Tuning an antibody against a bacterial deaminase domain

The target is a bacterial protein containing a CMP/dCMP-type deaminase domain. The binding site brings together its N-terminal loop and first helix, a second loop that runs into a strand, and part of a later helix. The binder is an antibody Fv. All structures and outcomes here are computed predictions, not experimental measurements.

Target sequence: MIYMNQEIKEKLMRLAMKEAAKATKRGNPPFGAVLTDMDGNLIAKDYNTTNSKTDPTAHAQMNLIRQVTKKLKSQNLSDYCLVSNAQDCSMCFDAAIKANIKNFIFGYAEDHTLTPKITVFEMNERCEQKANIETGILKEECQKQIEEARKIVK

Starting Fv: VH: EVQLVQSGAEVKKPGESLKISCKGSGYKFTNYQIGWVRQMPGKGLEWMGIINTYAGRTRYSPSFQGQVTISADKSITTAYLQWSSLKASDTAMYYCARYAPEYEEESTPLWGQGTLVTVSS VL: DIVMTQTPLSSPVTLGQPASISCRSSQSLELIIRGSALSWLQQRPGQPPRLLIYEASKRASGVPDRFSGSGAGTDFTLKISRVEAEDVGVYYCMQSKGYPITFGGGTKVEIK

Computed backbone of the complex, before any changes:
């Protein structure tokens, strides 16, 4: 259960956007993520490194999950919320499900940012236990950030 | 000015109920959590629990789970600590404390002035 | 529960001389995103606790620079470079990494 007001969700999304800006500055796709507890306390943050590491799986969410599970020495992240400036791709959503993440907040959740075009909503519909997915937090700002960064980085 | 102002001292008998208050002012109440700390006479500090002032979600120290109730009324920016039936061993000073979220680099906690509760026959 | 052990229990100090207080935790207090979830509190006689140091080493607003914190992991130290009469009181370390939040047993600083 997410216990955050709108203002806290927006502050956390701005932190995810700050991570996305780091990705862009380093020549990577403009995606960032933070992990919080259900009260909005920040646990960790990370950004996309696919270009800089020559690794198509090095998405912000993948890097974040690997960082946190290693540090906590636990595969179970069920007590946390994943906040991303864009909708997770199918790989990242499945990885998050495997880590027992049940709560997701996305900024710009349109499917045209996805490769492949498999939405978290389609995947969640097929899950035995449904994740809680919120979208639209700073949607327009996240959209603008992604579009402007895509002019520079592919 | 950011302040936590607690209700006044209480003198009670065992078995009586009590609800003490902690009013926050000078900040957005629902952006911060409020915790309660007990200090028995001549003793150290004991964390009792905390409330998410937006959602009303509480967490209690195991020693206090079931012994007290923490609540908040965000319309008047006030947190509460209450007992349904006081014991003499509840005689103590009680502090409220305000905790910032981790994403804020603020000095935390901020302390209230304390409420002395005396429970005697 | 994360156990916090403070030493010494009492620290009588000559005015103007340094004082040093140690705090040890039963688990690492290191956070992933930032330093240590360790705070130091001062409680002057008859007063509520007052935050002195947060994140192991950062002074709270209005705290004199004679107070300094150091340490990481499980071992932390509060130093008062020159003890003044107003520094008399009990000092507590506090961890905020895990619930329940826990305190050290306190160190009484007094002028001898």
């Amino acid at each position: 259960m997410i216990y955050m007001n709108q203002e806290i969700k927006e502050k956390l999304m701005r932190l995810a956007m700050k991570e996305a800006a780091k990705a862009t500055k380093r020549g990577n796709p403009p995606f960032g993520a933070v992990l919080t507890d259900m009260d909005g306390n920040l646990i960790a943050k990370d950004y996309n490194t696919t270009n800089s590491k020559t690794d198509p799986t090095a998405h912000a969410q993948m890097n974040l999950i690997r960082q946190v599970t290693k540090k906590l020495k636990s595969q179970n992240l069920s007590d946390y919320c994943l906040v991303s400036n864009a909708q997770d791709c199918s790989m990242c959503f499945d990885a998050a499900i495997k880590a027992n993440i049940k709560n997701f907040i996305f900024g710009y959740a349109e499917d045209h940012t996805l490769t492949p075009k498999i939405t978290v909503f389609e995947m969640n519909e097929r899950c035995e236990q449904k994740a809680n997915i919120e979208t639209g937090i700073l949607k327009e700002e996240c959209q603008k950030q992604i579009e402007e960064a895509r002019k520079i980085v592919k | 000015e950011v302040q936590l102002v607690q209700s006044g001292a209480e003198v009670k008998k065992p078995g009586e109920s009590l609800k003490i208050s902690c009013k926050g002012s000078g900040y957005k109440f629902t952006n911060y959590q409020i915790g309660w700390v007990r200090q028995m006479p001549g003793k150290g500090l004991e964390w009792m629990g905390i409330i998410n002032t937006y959602a009303g979600r509480t967490r209690y120290s195991p020693s206090f789970q079931g012994q007290v109730t923490i609540s908040a009324d965000k319309s008047i920016t006030t947190a509460y600590l209450q007992w349904s039936s006081l014991k003499a061993s509840d005689t103590a000073m009680y502090y409220c404390a305000r905790y910032a979220p981790e994403y804020e680099e603020e000095s935390t906690p901020l302390w209230g002035q304390g409420t002395l509760v005396t429970v005697s026959s | 529960d994360i156990v916090m052990t403070q030493t010494p229990l009492s620290s009588p100090v000559t005015l103007g001389q340094p004082a040093s207080i140690s705090c040890r935790s039963s688990q690492s207090l290191e956070l992933i995103i930032r330093g240590s979830a360790l705070s130091w509190l001062q409680q002057r006689p008859g007063q509520p606790p007052r935050l002195l140091i947060y994140e192991a080493s950062k002074r709270a607003s209005g705290v004199p620079d004679r107070f300094s914190g150091s340490g990481a992991g499980t071992d932390f130290t509060l130093k008062i470079s020159r003890v003044e009469a107003e520094d008399v009181g009990v000092y507590y370390c506090m961890q905020s990494k895990g619930y329940p939040i826990t305190f050290g047993g306190g160190t009484k600083v007094e002028i001898k």

Antibody residues carry the prefix H: for the heavy chain or L: for the light chain, and unprefixed residues belong to the target. Numbering is sequential along each chain and follows no antibody scheme. Each mutant is made from, and compared with, the best design so far, called the reference.

In the starting model, CDR-H1 meets Asn5 and Glu7, while CDR-H2 covers Tyr3 to Asn5 and Asp39. CDR-H3 lies against the first helix, Asn41 and Leu42, and CDR-L1 rests on the strand and the later helix.

1. Tighter or looser binding after H:K28S + L:I33L? Result: neither, really, in the prediction. H:Lys28 in CDR-H1 forms a salt bridge with Glu7, which the short serine only grazes. In CDR-L1, leucine keeps the isoleucine's contacts with Leu42, Ile43 and Ala44 and adds Lys45. The two effects may be small, or they may cancel. The starting design remains the reference.

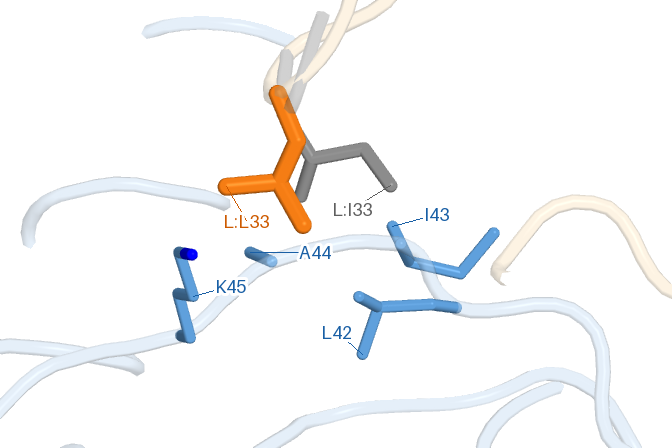
L:I33L beside Leu42, Ile43, Ala44 and Lys45, with the old side chain gray, the new one orange and target residues blue. In every panel, a dashed line is a polar contact in that particular model; the text goes by what most predictions agree on, which may be fewer bonds.

2. Suppose H:R57K is introduced. What happens to binding? Result: it is predicted to improve. H:Arg57 in CDR-H2 rests against Tyr3 and forms a salt bridge with Asp39. Lysine keeps the Tyr3 contact but gives up the bridge, and elsewhere L:Ile33 stops packing against Ile43. These losses do not explain the gain. The mutant becomes the reference.

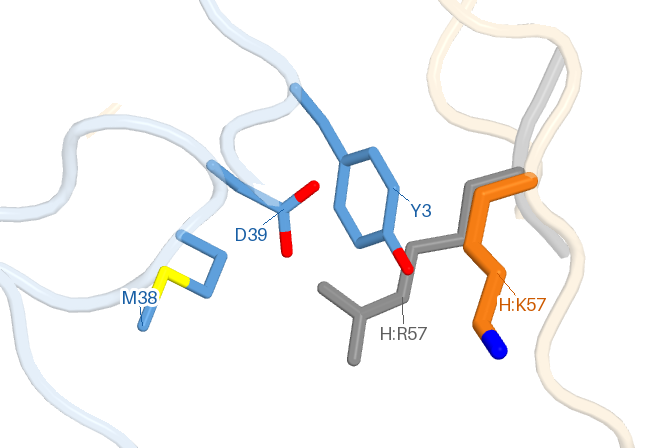
H:R57K with Tyr3, Met38 and Asp39.

3. In which direction does H:K57R + L:I33L shift affinity? Result: downward; predicted affinity drops. Arginine restores the Asp39 salt bridge, and L:Ile32 picks up Gln67. L:Leu33 lies along Leu42 to Lys45 but lacks the backbone hydrogen bond that the reference's isoleucine makes with Ile43. Undoing the helpful lysine replacement is a plausible cause, though the leucine may contribute. Neither is kept.

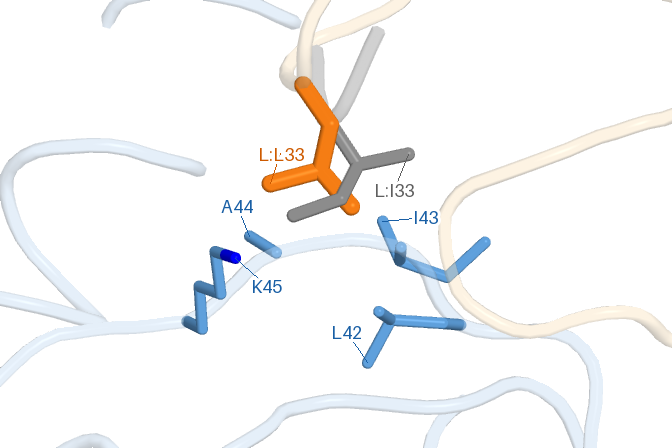
L:I33L with the target stretch from Leu42 to Lys45.

4. Is binding worse or better with H:N31V + H:N52D? Result: far worse, as modelled. H:Asn31 hydrogen-bonds to Asn5 and Glu7, and H:Asn52 to Asp39 and the Tyr3 backbone. The mutant cannot be placed reliably on the target, so its contacts are unknown. Valine has no polar side chain to offer, and aspartate would bring a negative charge close to Asp39, so either could be responsible. The reference stands.

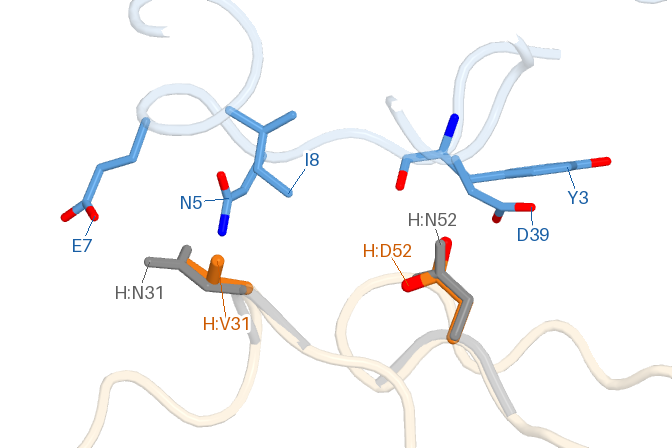
H:N31V + H:N52D laid onto the reference pose, with Tyr3, Asn5, Glu7, Ile8 and Asp39.

5. Is H:Q33Y + H:Y54N harmful or helpful to the complex? Result: very harmful, by prediction. H:Gln33 in CDR-H1 lightly brushes Asp39 and Asn41, while H:Tyr54 in CDR-H2 lies against Met4 and Asn5. No dependable binding geometry emerges for the mutant. A new ring may crowd the Asp39 loop, and a small polar asparagine may cover Met4 poorly. Both replacements are dropped.

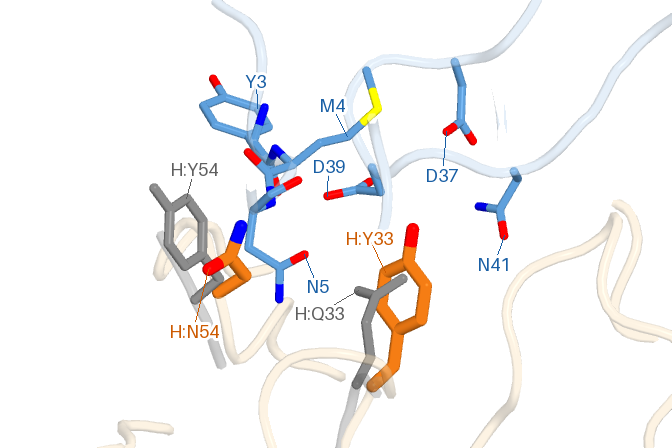
H:Q33Y + H:Y54N overlaid on the reference pose, with Tyr3, Met4, Asn5, Asp37, Asp39 and Asn41.

6. How would you characterise the outcome of H:Y54V + H:P101L? Result: essentially unchanged predicted binding. Valine holds on to Met4 and Asn5 and also meets Tyr3. In CDR-H3, H:Pro101 only skims Ile8, Gly40 and Asn41, whereas leucine settles against Ile8 and Asp39. This suggests that H:54 can manage without an aromatic ring, although the leucine could be masking a cost. The reference does not change.

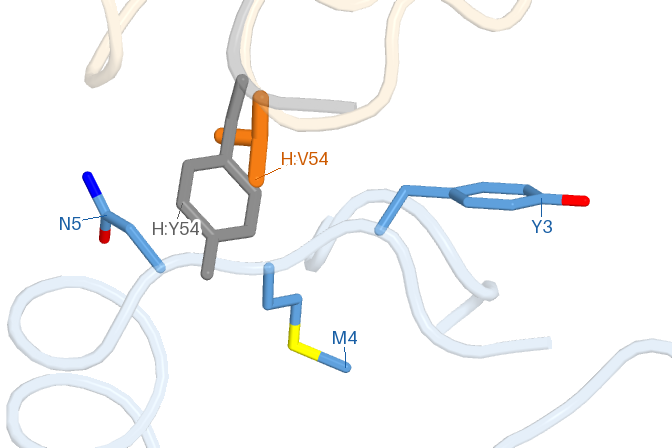
H:Y54V with Tyr3, Met4 and Asn5.

7. Tighter or looser after H:T30L + H:Y54D? Result: much looser, the model predicts. H:Thr30 in CDR-H1 hydrogen-bonds to Asn5 through both its backbone and its side chain. Leucine has no hydroxyl, and aspartate would put a charge where H:Tyr54 covers the nonpolar Met4. Both are plausible costs, but the mutant's placement is too uncertain to show new contacts. It is set aside.

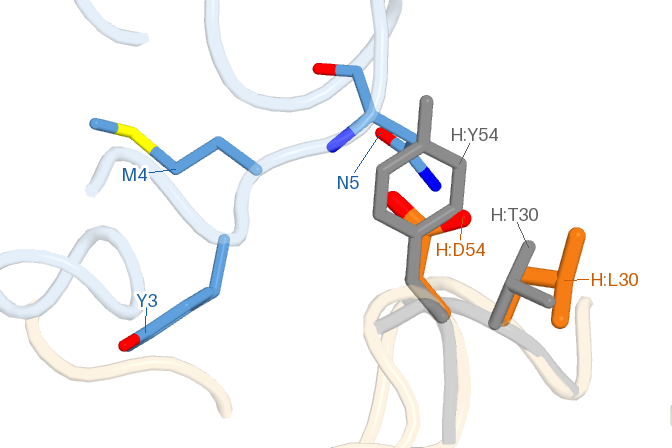
H:T30L + H:Y54D laid onto the reference pose, with Tyr3, Met4 and Asn5.

8. Suppose the binder carries H:R59G. What happens to its binding? Result: it is expected to weaken sharply. H:Arg59 in CDR-H2 forms a salt bridge with Asp39, and glycine makes no lasting contact. The lost charge pair is a likely reason, and glycine may also loosen the backbone. Compare mutant 2, where giving up another bridge to the same aspartate accompanies a gain. H:Arg59 stays.

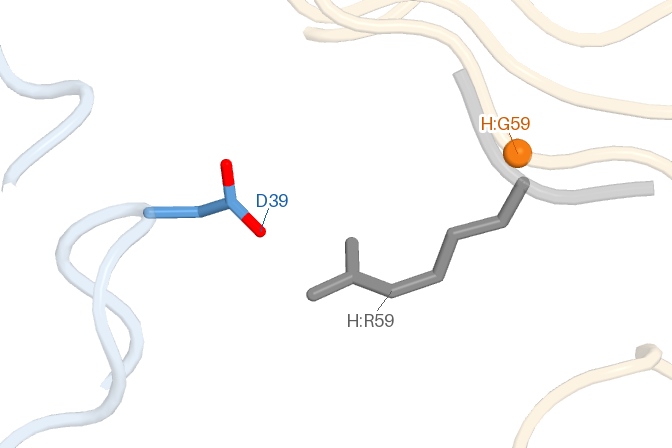
H:R59G with Asp39.

9. Which way does H:N52I move affinity? Result: steeply downward, as computed. Isoleucine is close to asparagine in size, but its side chain cannot hydrogen-bond to Asp39 or the Tyr3 backbone, and the model finds no convincing complex. Because this replacement comes alone, it points to a need for the polar amide at H:52. The asparagine is retained.

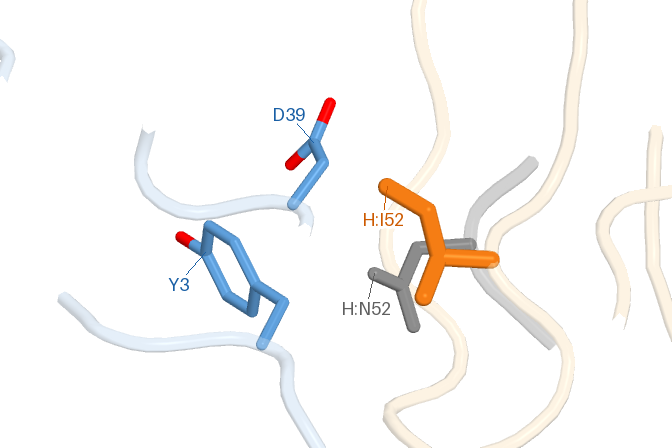
H:N52I superposed on the reference pose, with Tyr3 and Asp39.

10. Is binding worse or better with H:R59H + L:I32Q? Result: predicted to be far worse. Histidine is shorter than arginine and mostly neutral, so it is probably a poor partner for Asp39. L:Ile32 nestles among Ile43, Ala44, Val68, Lys71 and Leu72, a largely nonpolar patch unlikely to suit glutamine. The mutant has no trustworthy pose, and the blame cannot be divided. The reference holds.

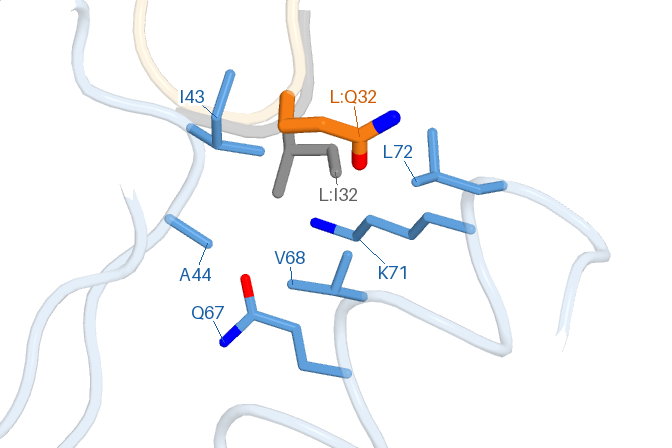
L:I32Q with Ile43, Ala44, Gln67, Val68, Lys71 and Leu72.

11. Is H:K28G + H:T30Q harmful or helpful? Result: harmful to modelled binding. Glycine loses both the lysine's packing and its salt bridge with Glu7. Glutamine trades the threonine's hydrogen bonds to Asn5 for glancing contact with Asn5 and Ile8. Either loss could matter, and a longer polar side chain does not seem to reproduce threonine's fit. Neither replacement goes forward.

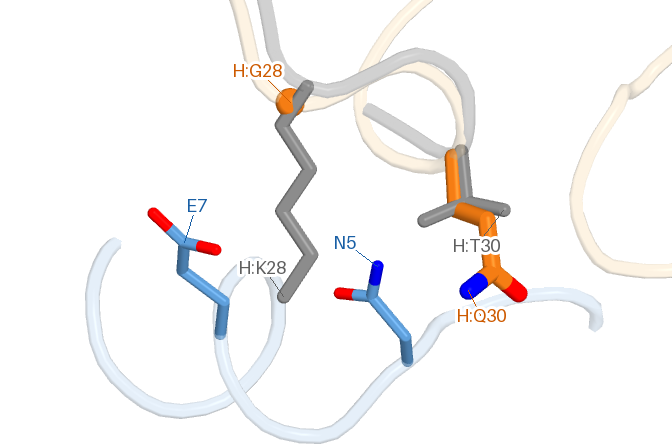
H:K28G + H:T30Q with Asn5 and Glu7.

12. What best describes the outcome of H:T30R? Result: severely impaired binding in the prediction. Arginine preserves the backbone hydrogen bond to Asn5 but loses the side-chain one, and elsewhere H:Glu102 no longer packs against Asn41. This single replacement suggests that threonine's hydroxyl, its compact size or both are important. H:Thr30 stays.

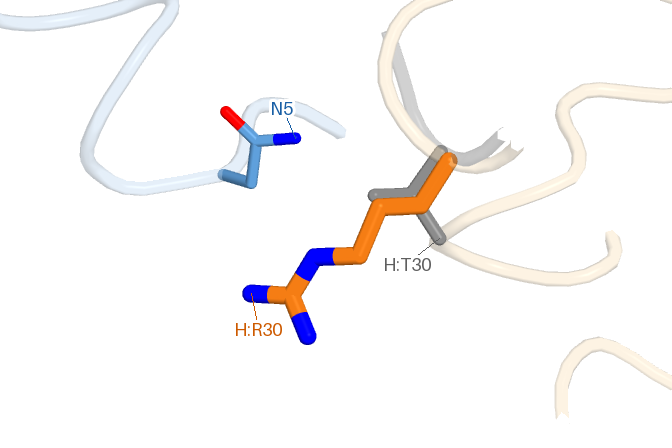
H:T30R with Asn5.

13. Tighter or looser binding after H:K28S + H:P109L? Result: tighter, according to the model. Serine again exchanges the Glu7 salt bridge for a faint touch. At H:109 in CDR-H3, neither proline nor leucine has a stable contact with the target, while L:Ile33 regains its packing against Ile43. Since H:K28S is also part of the neutral mutant 1, an indirect effect of H:P109L on loop shape is possible, but no mutant isolates either. Both enter the reference.

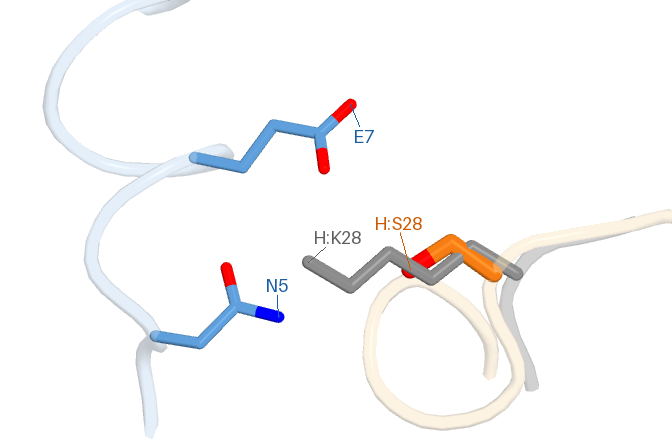
H:K28S with Asn5 and Glu7.

14. Suppose H:Q33N + H:N52F is introduced. What becomes of binding? Result: it is predicted to weaken greatly. In the current reference, H:Gln33 leans on Asp39, and H:Asn52 hydrogen-bonds to Asp39 and the Tyr3 backbone. The shorter asparagine may fall short of Asp39, while phenylalanine adds bulk and removes the amide. As with the other H:52 replacements, no reliable pose is found. The mutant is discarded.

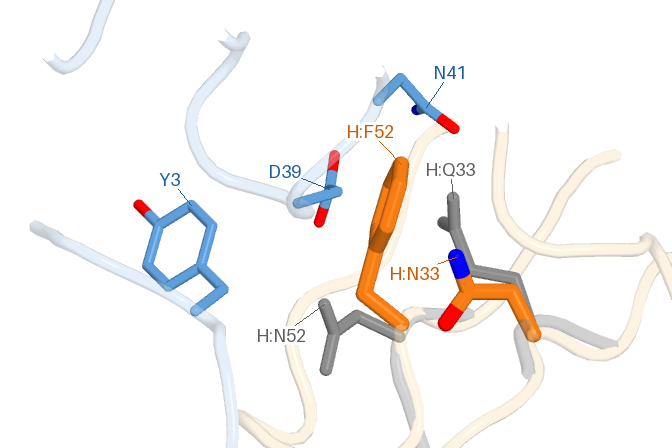
H:Q33N + H:N52F laid onto the reference pose, with Tyr3, Asp39 and Asn41.

15. In which direction does H:E102K + L:R34G shift affinity? Result: upward; computed affinity rises. At H:102 in CDR-H3, lysine packs against Asn41 and bonds to it through the backbone, just as glutamate does, so that contact survives a charge reversal. At L:34 in CDR-L1, neither residue engages the target consistently. The contacts leave the gain unexplained, though altered electrostatics or loop flexibility could contribute. Both replacements are carried forward.

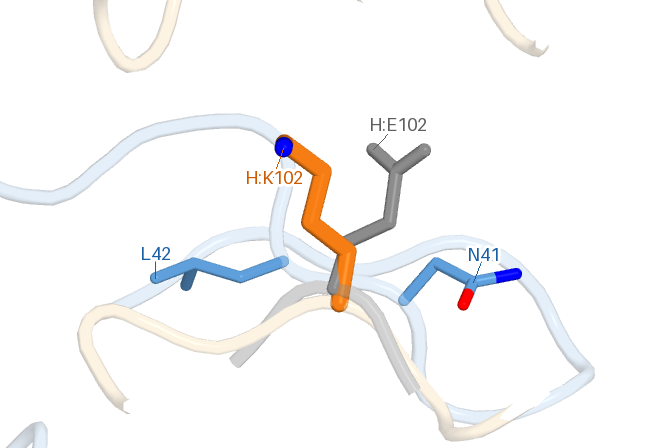
H:E102K with Asn41 and Leu42.

16. Is binding worse or better with H:T30L + H:K57F? Result: worse, by prediction. Leucine loses the threonine's hydrogen bonds and merely brushes Asn5, while phenylalanine sits against Tyr3 as lysine does. The other H:30 mutants make the leucine the likelier cause, but a cost from phenylalanine cannot be excluded. The reference is unchanged.

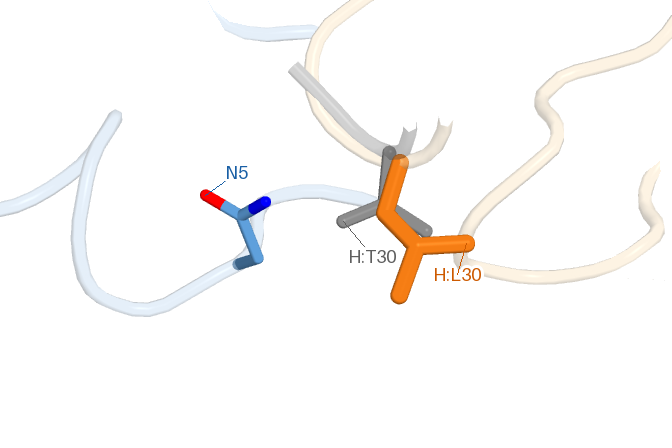
H:T30L with Asn5.

The best design overall is mutant 15, which carries H:K28S + H:R57K + H:E102K + H:P109L + L:R34G. It is predicted to bind far better than the starting Fv, and its interface is modelled with confidence.

Final Fv: VH: EVQLVQSGAEVKKPGESLKISCKGSGYSFTNYQIGWVRQMPGKGLEWMGIINTYAGKTRYSPSFQGQVTISADKSITTAYLQWSSLKASDTAMYYCARYAPKYEEESTLLWGQGTLVTVSS VL: DIVMTQTPLSSPVTLGQPASISCRSSQSLELIIGGSALSWLQQRPGQPPRLLIYEASKRASGVPDRFSGSGAGTDFTLKISRVEAEDVGVYYCMQSKGYPITFGGGTKVEIK

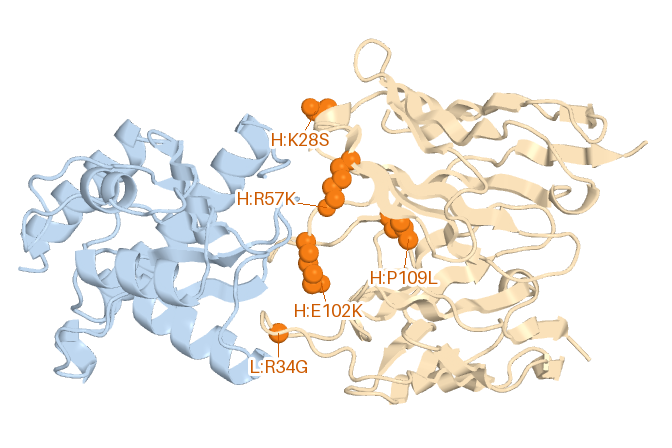
The whole final complex, with the target pale blue, the binder pale orange and side chains that differ from the start as orange spheres.

What does this target want from a binder? Around its N-terminal loop and Asp39, the predictions favor compact polar side chains. H:Thr30 facing Asn5, and H:Asn52 linking Tyr3 to Asp39, are each backed by a single replacement. H:Asn31, which bonds to Asn5 and Glu7, has support only from a paired one. Arginine is also favored at H:59, although its salt bridge is not among the final model's contacts.

For packing, the predictions favor tyrosine or perhaps valine at H:54 over Met4, and lysine over arginine at H:57 beside Tyr3. Nonpolar L:Ile32 covers Val68, Lys71 and Leu72, and L:Ile33 lies along the strand with a backbone bond to Ile43. H:102 holds Asn41 with either charge. H:Ala55 on Tyr3 and H:Tyr103 on Lys11 and Leu12 complete the interface, but are never varied.

The predictions argue against larger side chains at H:30, hydrophobic or acidic ones at H:52 and glycine at H:59. On weaker, paired evidence, they also disfavor asparagine or aspartate at H:54 and glutamine at L:32. Salt bridges are best judged individually, since the favored design does without those from both H:28 and H:57.